Target, the chloroplastic GCN5-related N-acetyltransferase 10 (GNAT10) of Arabidopsis thaliana: CASTESLTSLTQNNAAEIELKYLVSQHGWDVRRLNRDDEDEIRRVSLVQAEAFHIPLALFDDFFFMFFQAEVLSALLYKLKNSPPDRYACLVAEQTSETETLSSSSVVGVVDVTAQTESSVLRYFPGVEEYLYVSGLAVSKSQRRKKMASTLLKACDVLCYLWGFKLLALRAYEDDAAARNLYSNAGYSVVETDPLWTSTWIGRKRRVLMSKRFS

Starting antibody Fv: VH: EVQLVESGGGLVQPGGSLRLSCAASGFTFSDYYIHWVRQAPGKGLEWVAYISSSGSYTYYADSVKGRFTISADTSKNTAYLQMNSLRAEDTAVYYCAREWELPDAFDIWGQGTLVTVSS VL: DIQMTQSPSSLSASVGDRVTITCRASQSISSYLAWYQQKPGKAPKLLIYYASSLQSGVPSRFSGSRSGTDFTLTISSLQPEDFATYYCQQSYSTPYTFGQGTKVEIK

The site is largely helical. One stretch carries S150, K154, D157, V158 and Y161, preceded by the loop lysines K146 and K147. Another carries L182, N185 and A186. Q26 to G28 and K212 to S215 complete the surface.

Target residues have no prefix, while H: and L: mark the antibody's heavy and light chains, each numbered sequentially. All structures and binding effects described here come from computation, not experiment. Each variant is built on the template, the best design so far.

## Variant 1: H:57 and H:101

H:Y57→H + H:E101→D puts a smaller ring in CDR-H2 and a shorter acid in CDR-H3. The starting antibody cannot be placed reliably on the target, so neither old residue has known contacts. Predicted binding is just as poor, and the template stays. The placement remains uncertain.

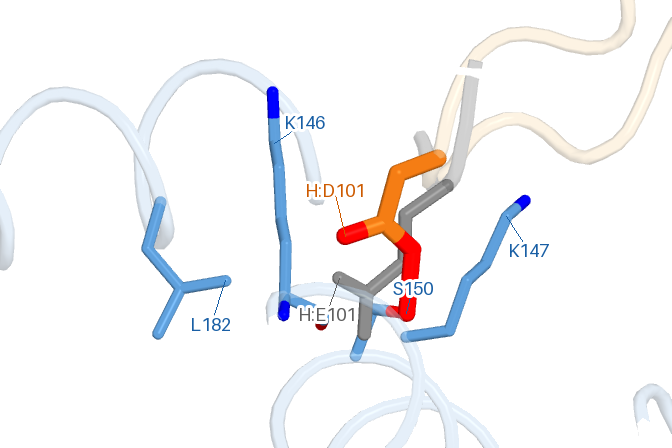
H:E101→D near K146, K147 and S150, with the old binder laid onto the new pose; the old side chain is gray, the new one orange and target residues blue. Throughout, dashed lines are the polar contacts of just the one model drawn; the text goes by what most predictions agree on, which may be fewer bonds.

## Variant 2: H:59 and L:50

H:Y59→S + L:Y50→A removes aromatic rings from CDR-H2 and CDR-L2, neither with an established partner. The pair leaves predicted binding equally poor and is dropped. No dependable interface emerges.

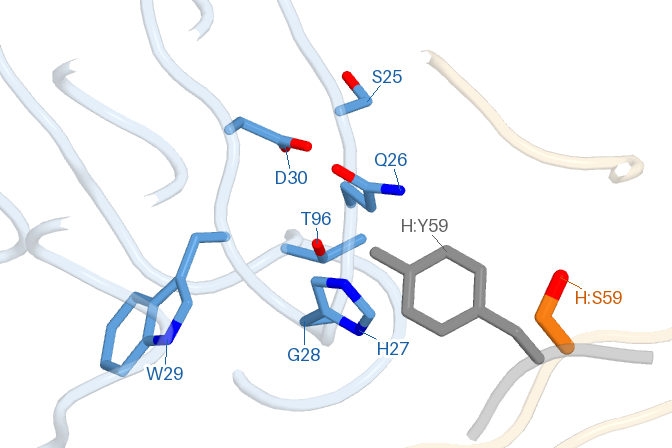
H:Y59→S near Q26, H27, G28 and W29.

## Variant 3: H:102 and L:50

H:L102→M + L:Y50→A trades a branched CDR-H3 side chain for a flexible one and again trims CDR-L2. The old contacts are unknown. Predicted binding remains as poor as before, yet this variant becomes the template and both swaps carry forward. Its orientation is still unsettled, so no contact accounts for the choice.

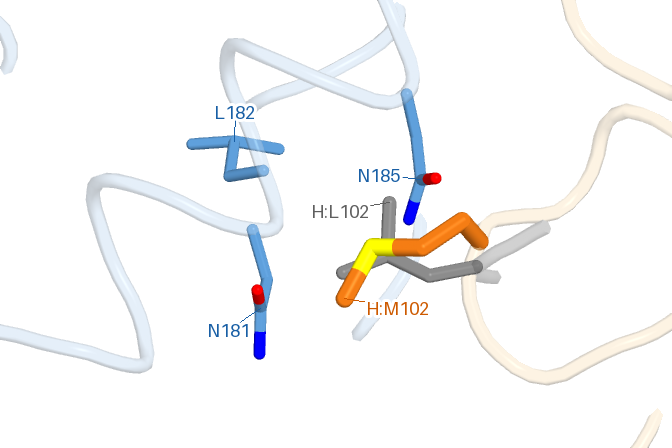
H:L102→M near N181, L182 and N185.

## Variant 4: H:30 and H:102

H:S30→D + H:M102→L adds an acid to CDR-H1 and restores the leucine, at positions with no defined partners. No gain in binding is predicted, and the template is unchanged. Extra negative charge here does not settle the antibody onto the site.

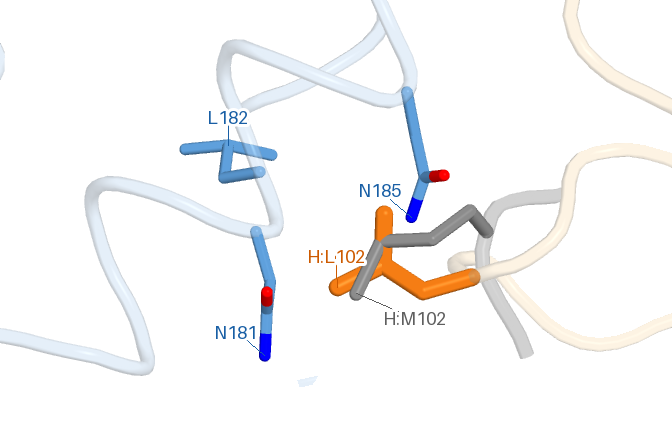
H:M102→L near N181, L182 and N185.

## Variant 5: H:102 and L:91

H:M102→L + L:S91→Y pairs the leucine with a bulky ring in CDR-L3. What the old residues touch is uncertain. The complex is predicted to be no more stable, so neither swap is kept. The model is too doubtful to show whether the ring fits.

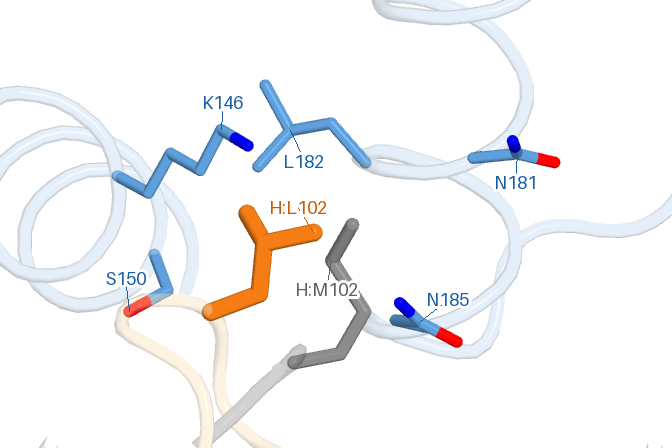
H:M102→L near S150, L182 and N185.

## Variant 6: L:92

L:Y92→Q replaces a CDR-L3 ring, whose contacts are unresolved, with a polar amide. Predicted binding is about the same, and tyrosine stays. With neither design reliably placed, the comparison says little about this position.

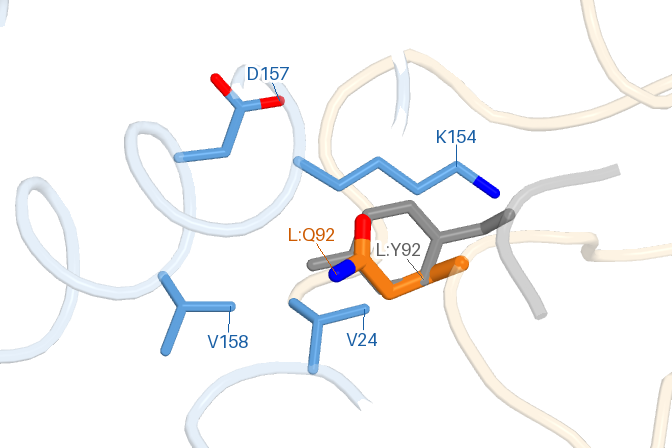
L:Y92→Q near K154, D157 and V158.

## Variant 7: a ring at H:52, with H:102

H:S52→Y + H:M102→L enlarges a CDR-H2 serine and brings back leucine. Neither old residue has an assignable partner. Predicted binding stays poor and the template stands. The added aromatic surface yields no trustworthy contacts.

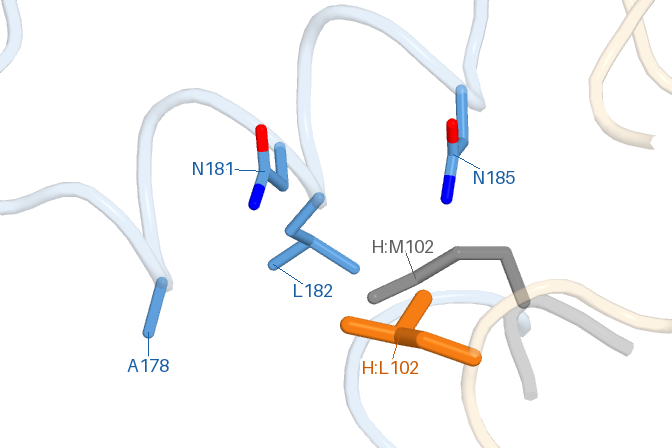
H:M102→L near A178, L182 and N185.

## Variant 8: an acid at H:52, with H:102

H:S52→D + H:M102→L alters the same two unplaced residues, this time adding charge. The swaps are predicted to make little difference to binding and are set aside. Like tyrosine, aspartate at H:52 leaves the orientation undefined.

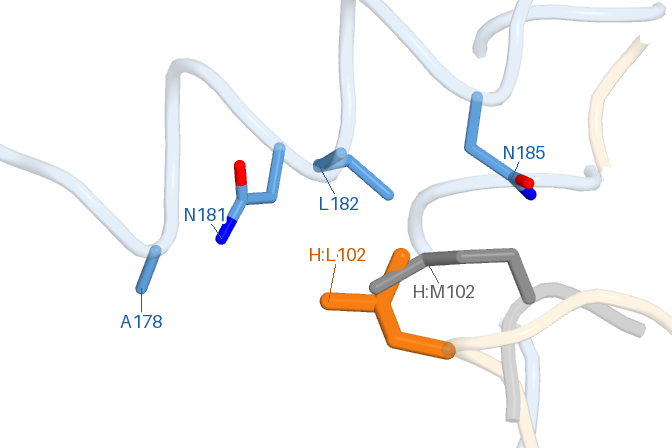
H:M102→L near A178, N181, L182 and N185.

## Variant 9: H:53 and H:102

H:S53→D + H:M102→L puts the acid one position further along CDR-H2, again with no known contacts for the old residues. Predicted binding is far stronger, and this variant becomes the template.

The antibody now has a defined place on the target. H:D53 rests against K146 and hydrogen-bonds to its backbone. H:L102 nestles among S150, L182 and N185, with a hydrogen bond from its own backbone to N185. An acid beside the lysine loop and a hydrophobic contact at L182 plausibly fix the orientation together. Leucine brings no gain in the earlier pairings, which points toward H:D53, although that swap is not tested alone.

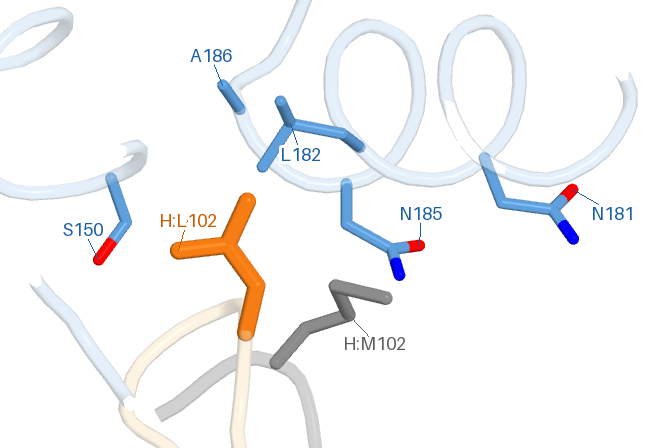
H:M102→L near S150, L182, N185 and A186.

## Variant 10: H:53 and L:91

H:D53→S + L:S91→H replaces the acid touching K146 and a serine whose backbone hydrogen-bonds to K154. The pair is predicted to destabilize the complex greatly and is discarded. The antibody loses its defined position. Removal of the acid may be responsible, but the larger histidine could also disturb CDR-L3.

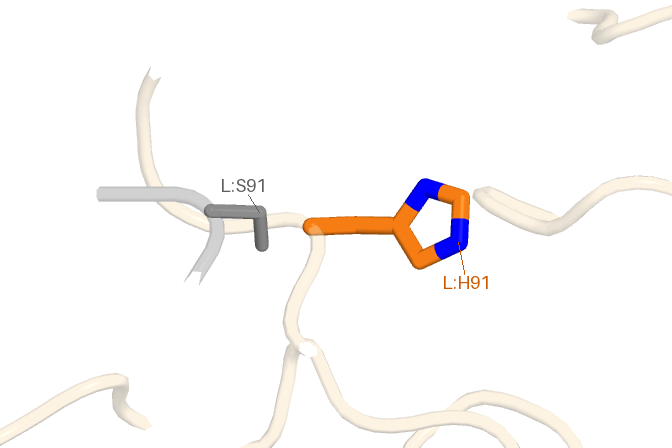
L:S91→H, with no target residue close enough to be drawn.

## Variant 11: H:104

H:D104→E lengthens a CDR-H3 acid that forms salt bridges with K147 and K154. Predicted binding hardly changes, and the template keeps aspartate.

Glutamate holds both bridges and adds a hydrogen bond to S150. Elsewhere, H:D31 gains a salt bridge and a backbone hydrogen bond to K146, H:Y33 lets go of H27, and the H:Y50 hydrogen bond moves from the backbone of H27 to its side chain. These changes appear to balance, suggesting that charge matters more than length here.

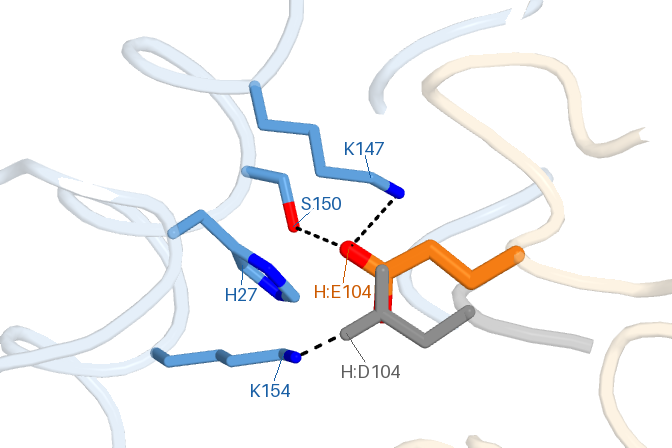
H:D104→E near H27, K147, S150 and K154.

## Variant 12: H:53 and L:30

H:D53→S + L:S30→D removes the acid at K146 and adds one to CDR-L1, where serine lies against D157 and hydrogen-bonds to D157 and K212. Predicted binding is much weaker, so the template holds. No reliable contacts remain to inspect. A carboxylate beside D157 may be repelled, but its effect cannot be separated from the loss of H:D53.

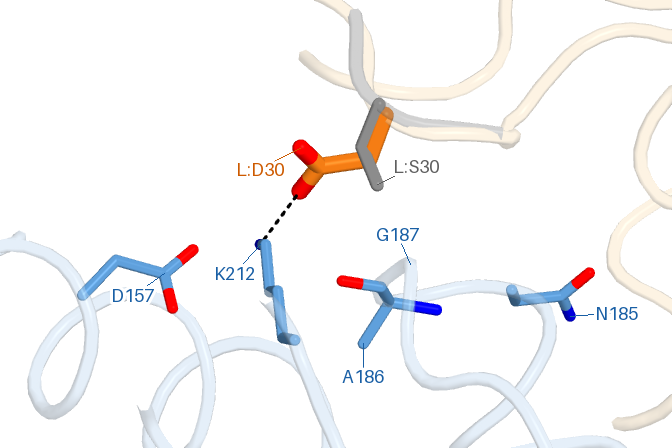
L:S30→D near D157 and K212, with the old binder laid onto the new pose.

## Variant 13: H:101

H:E101→D shortens a glutamate that lies along K146, forms a salt bridge with it, and hydrogen-bonds to K147 through its own backbone. This single swap is predicted to diminish binding sharply and is not kept. The placement becomes uncertain again. Since the charge is unchanged, the likely cause is reach: in this template, aspartate may be too short to hold K146.

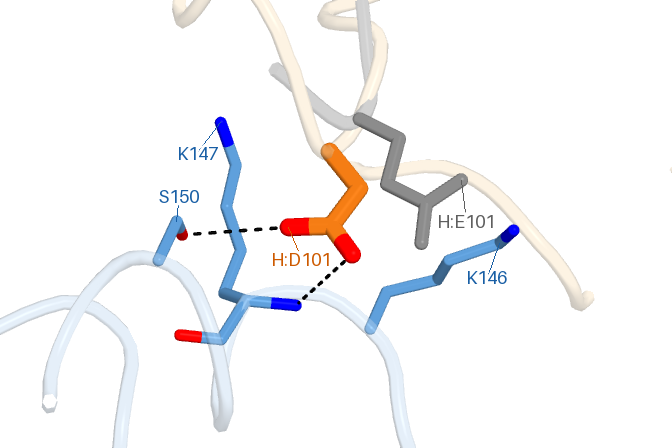
H:E101→D near K146, K147 and S150.

## Variant 14: H:101, H:104 and L:92

H:E101→D + H:D104→E + L:Y92→W shortens the acid paired with K146, lengthens the one bridging K147 and K154, and enlarges a CDR-L3 ring. The old tyrosine touches K154 and V158, and its backbone hydrogen-bonds to K154. Together the swaps are predicted to boost binding greatly, and all three enter the template.

H:D101 gives up the K146 salt bridge, lies against K147, and gains hydrogen bonds to the K147 backbone and S150. H:E104 keeps both salt bridges. L:W92 covers D157 as well as K154 and V158, and its backbone now also bonds to Q26. Around H27, L:Y96 makes contact and H:Y50 gains a hydrogen bond as H:Y33 withdraws. The L:S30 backbone bonds to Y161, while H:D31 leaves K146.

The broader ring may cover the helix better, but tryptophan is never tested alone. Singly, H:E101→D is strongly unfavorable and H:D104→E about neutral, so the short acid seems to depend on one or both accompanying swaps.

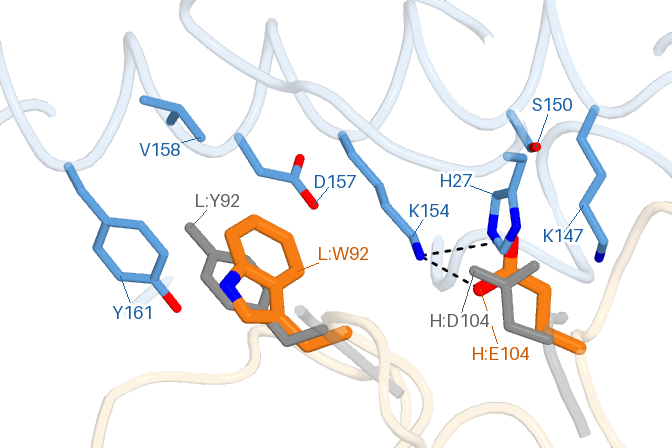
L:Y92→W and H:D104→E near K147, K154, D157 and V158.

## Variant 15: H:53, H:104 and L:92

H:D53→S + H:E104→D + L:W92→Y changes an acid that now only grazes K146, the acid bridging K147 and K154, and the ring over K154, D157 and V158. A large loss of stability is predicted for the complex, and the template is retained. The model no longer settles on an interface. H:D101 is again combined with H:D104 and L:Y92, as in variant 13, which could explain the result whether or not H:D53 still matters.

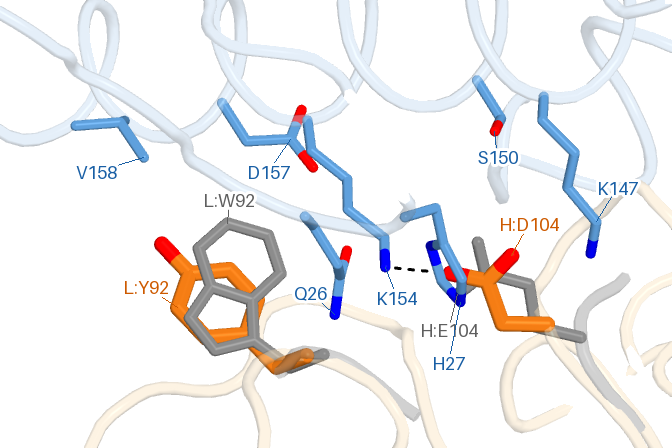
L:W92→Y and H:E104→D near K147, K154, D157 and V158.

## The resulting design

Variant 14 is the best overall, with a confidently modelled interface and far stronger predicted binding than the start. It carries H:S53→D + H:E101→D + H:D104→E + L:Y50→A + L:Y92→W.

Its sequence: VH: EVQLVESGGGLVQPGGSLRLSCAASGFTFSDYYIHWVRQAPGKGLEWVAYISDSGSYTYYADSVKGRFTISADTSKNTAYLQMNSLRAEDTAVYYCAREWDLPEAFDIWGQGTLVTVSS VL: DIQMTQSPSSLSASVGDRVTITCRASQSISSYLAWYQQKPGKAPKLLIYAASSLQSGVPSRFSGSRSGTDFTLTISSLQPEDFATYYCQQSWSTPYTFGQGTKVEIK

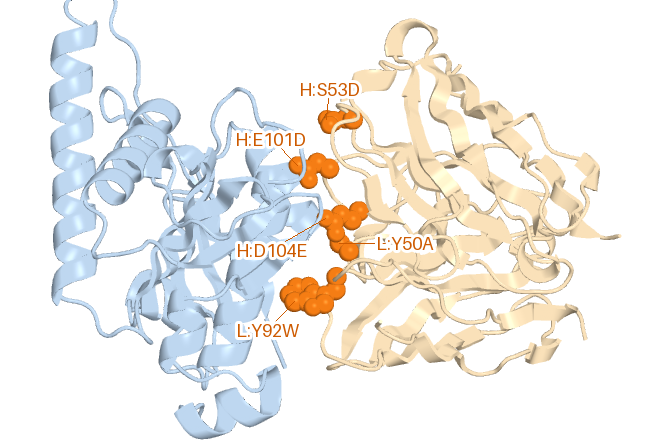
The whole complex, with the target pale blue, the binder pale orange and side chains that differ from the start as orange spheres.

## What the target wants

The predictions favor acids facing the target's lysines. H:E99 pairs with K147, and an acid at H:104 spans K147 and K154. Every reliably placed design also has H:D53 beside K146, whereas acids introduced at H:30 or H:52 bring no gain, so position appears to count for more than net charge.

Around these charges, the models favor leucine at H:102 against L182 and N185, tyrosines at H:50, H:57 and L:96 around H27, and tryptophan at L:92 over K154 to V158. Small polar serines at L:30 and L:31 supply hydrogen bonds around D157 and K212. L:A50 is carried along without a demonstrated benefit.

The predictions favor keeping H:D101, H:E104 and L:W92 as a set, and argue against shortening H:101 by itself. They also disfavor removing H:D53 while adding histidine at L:91 or an acid at L:30, though each swap's share of those losses is unresolved.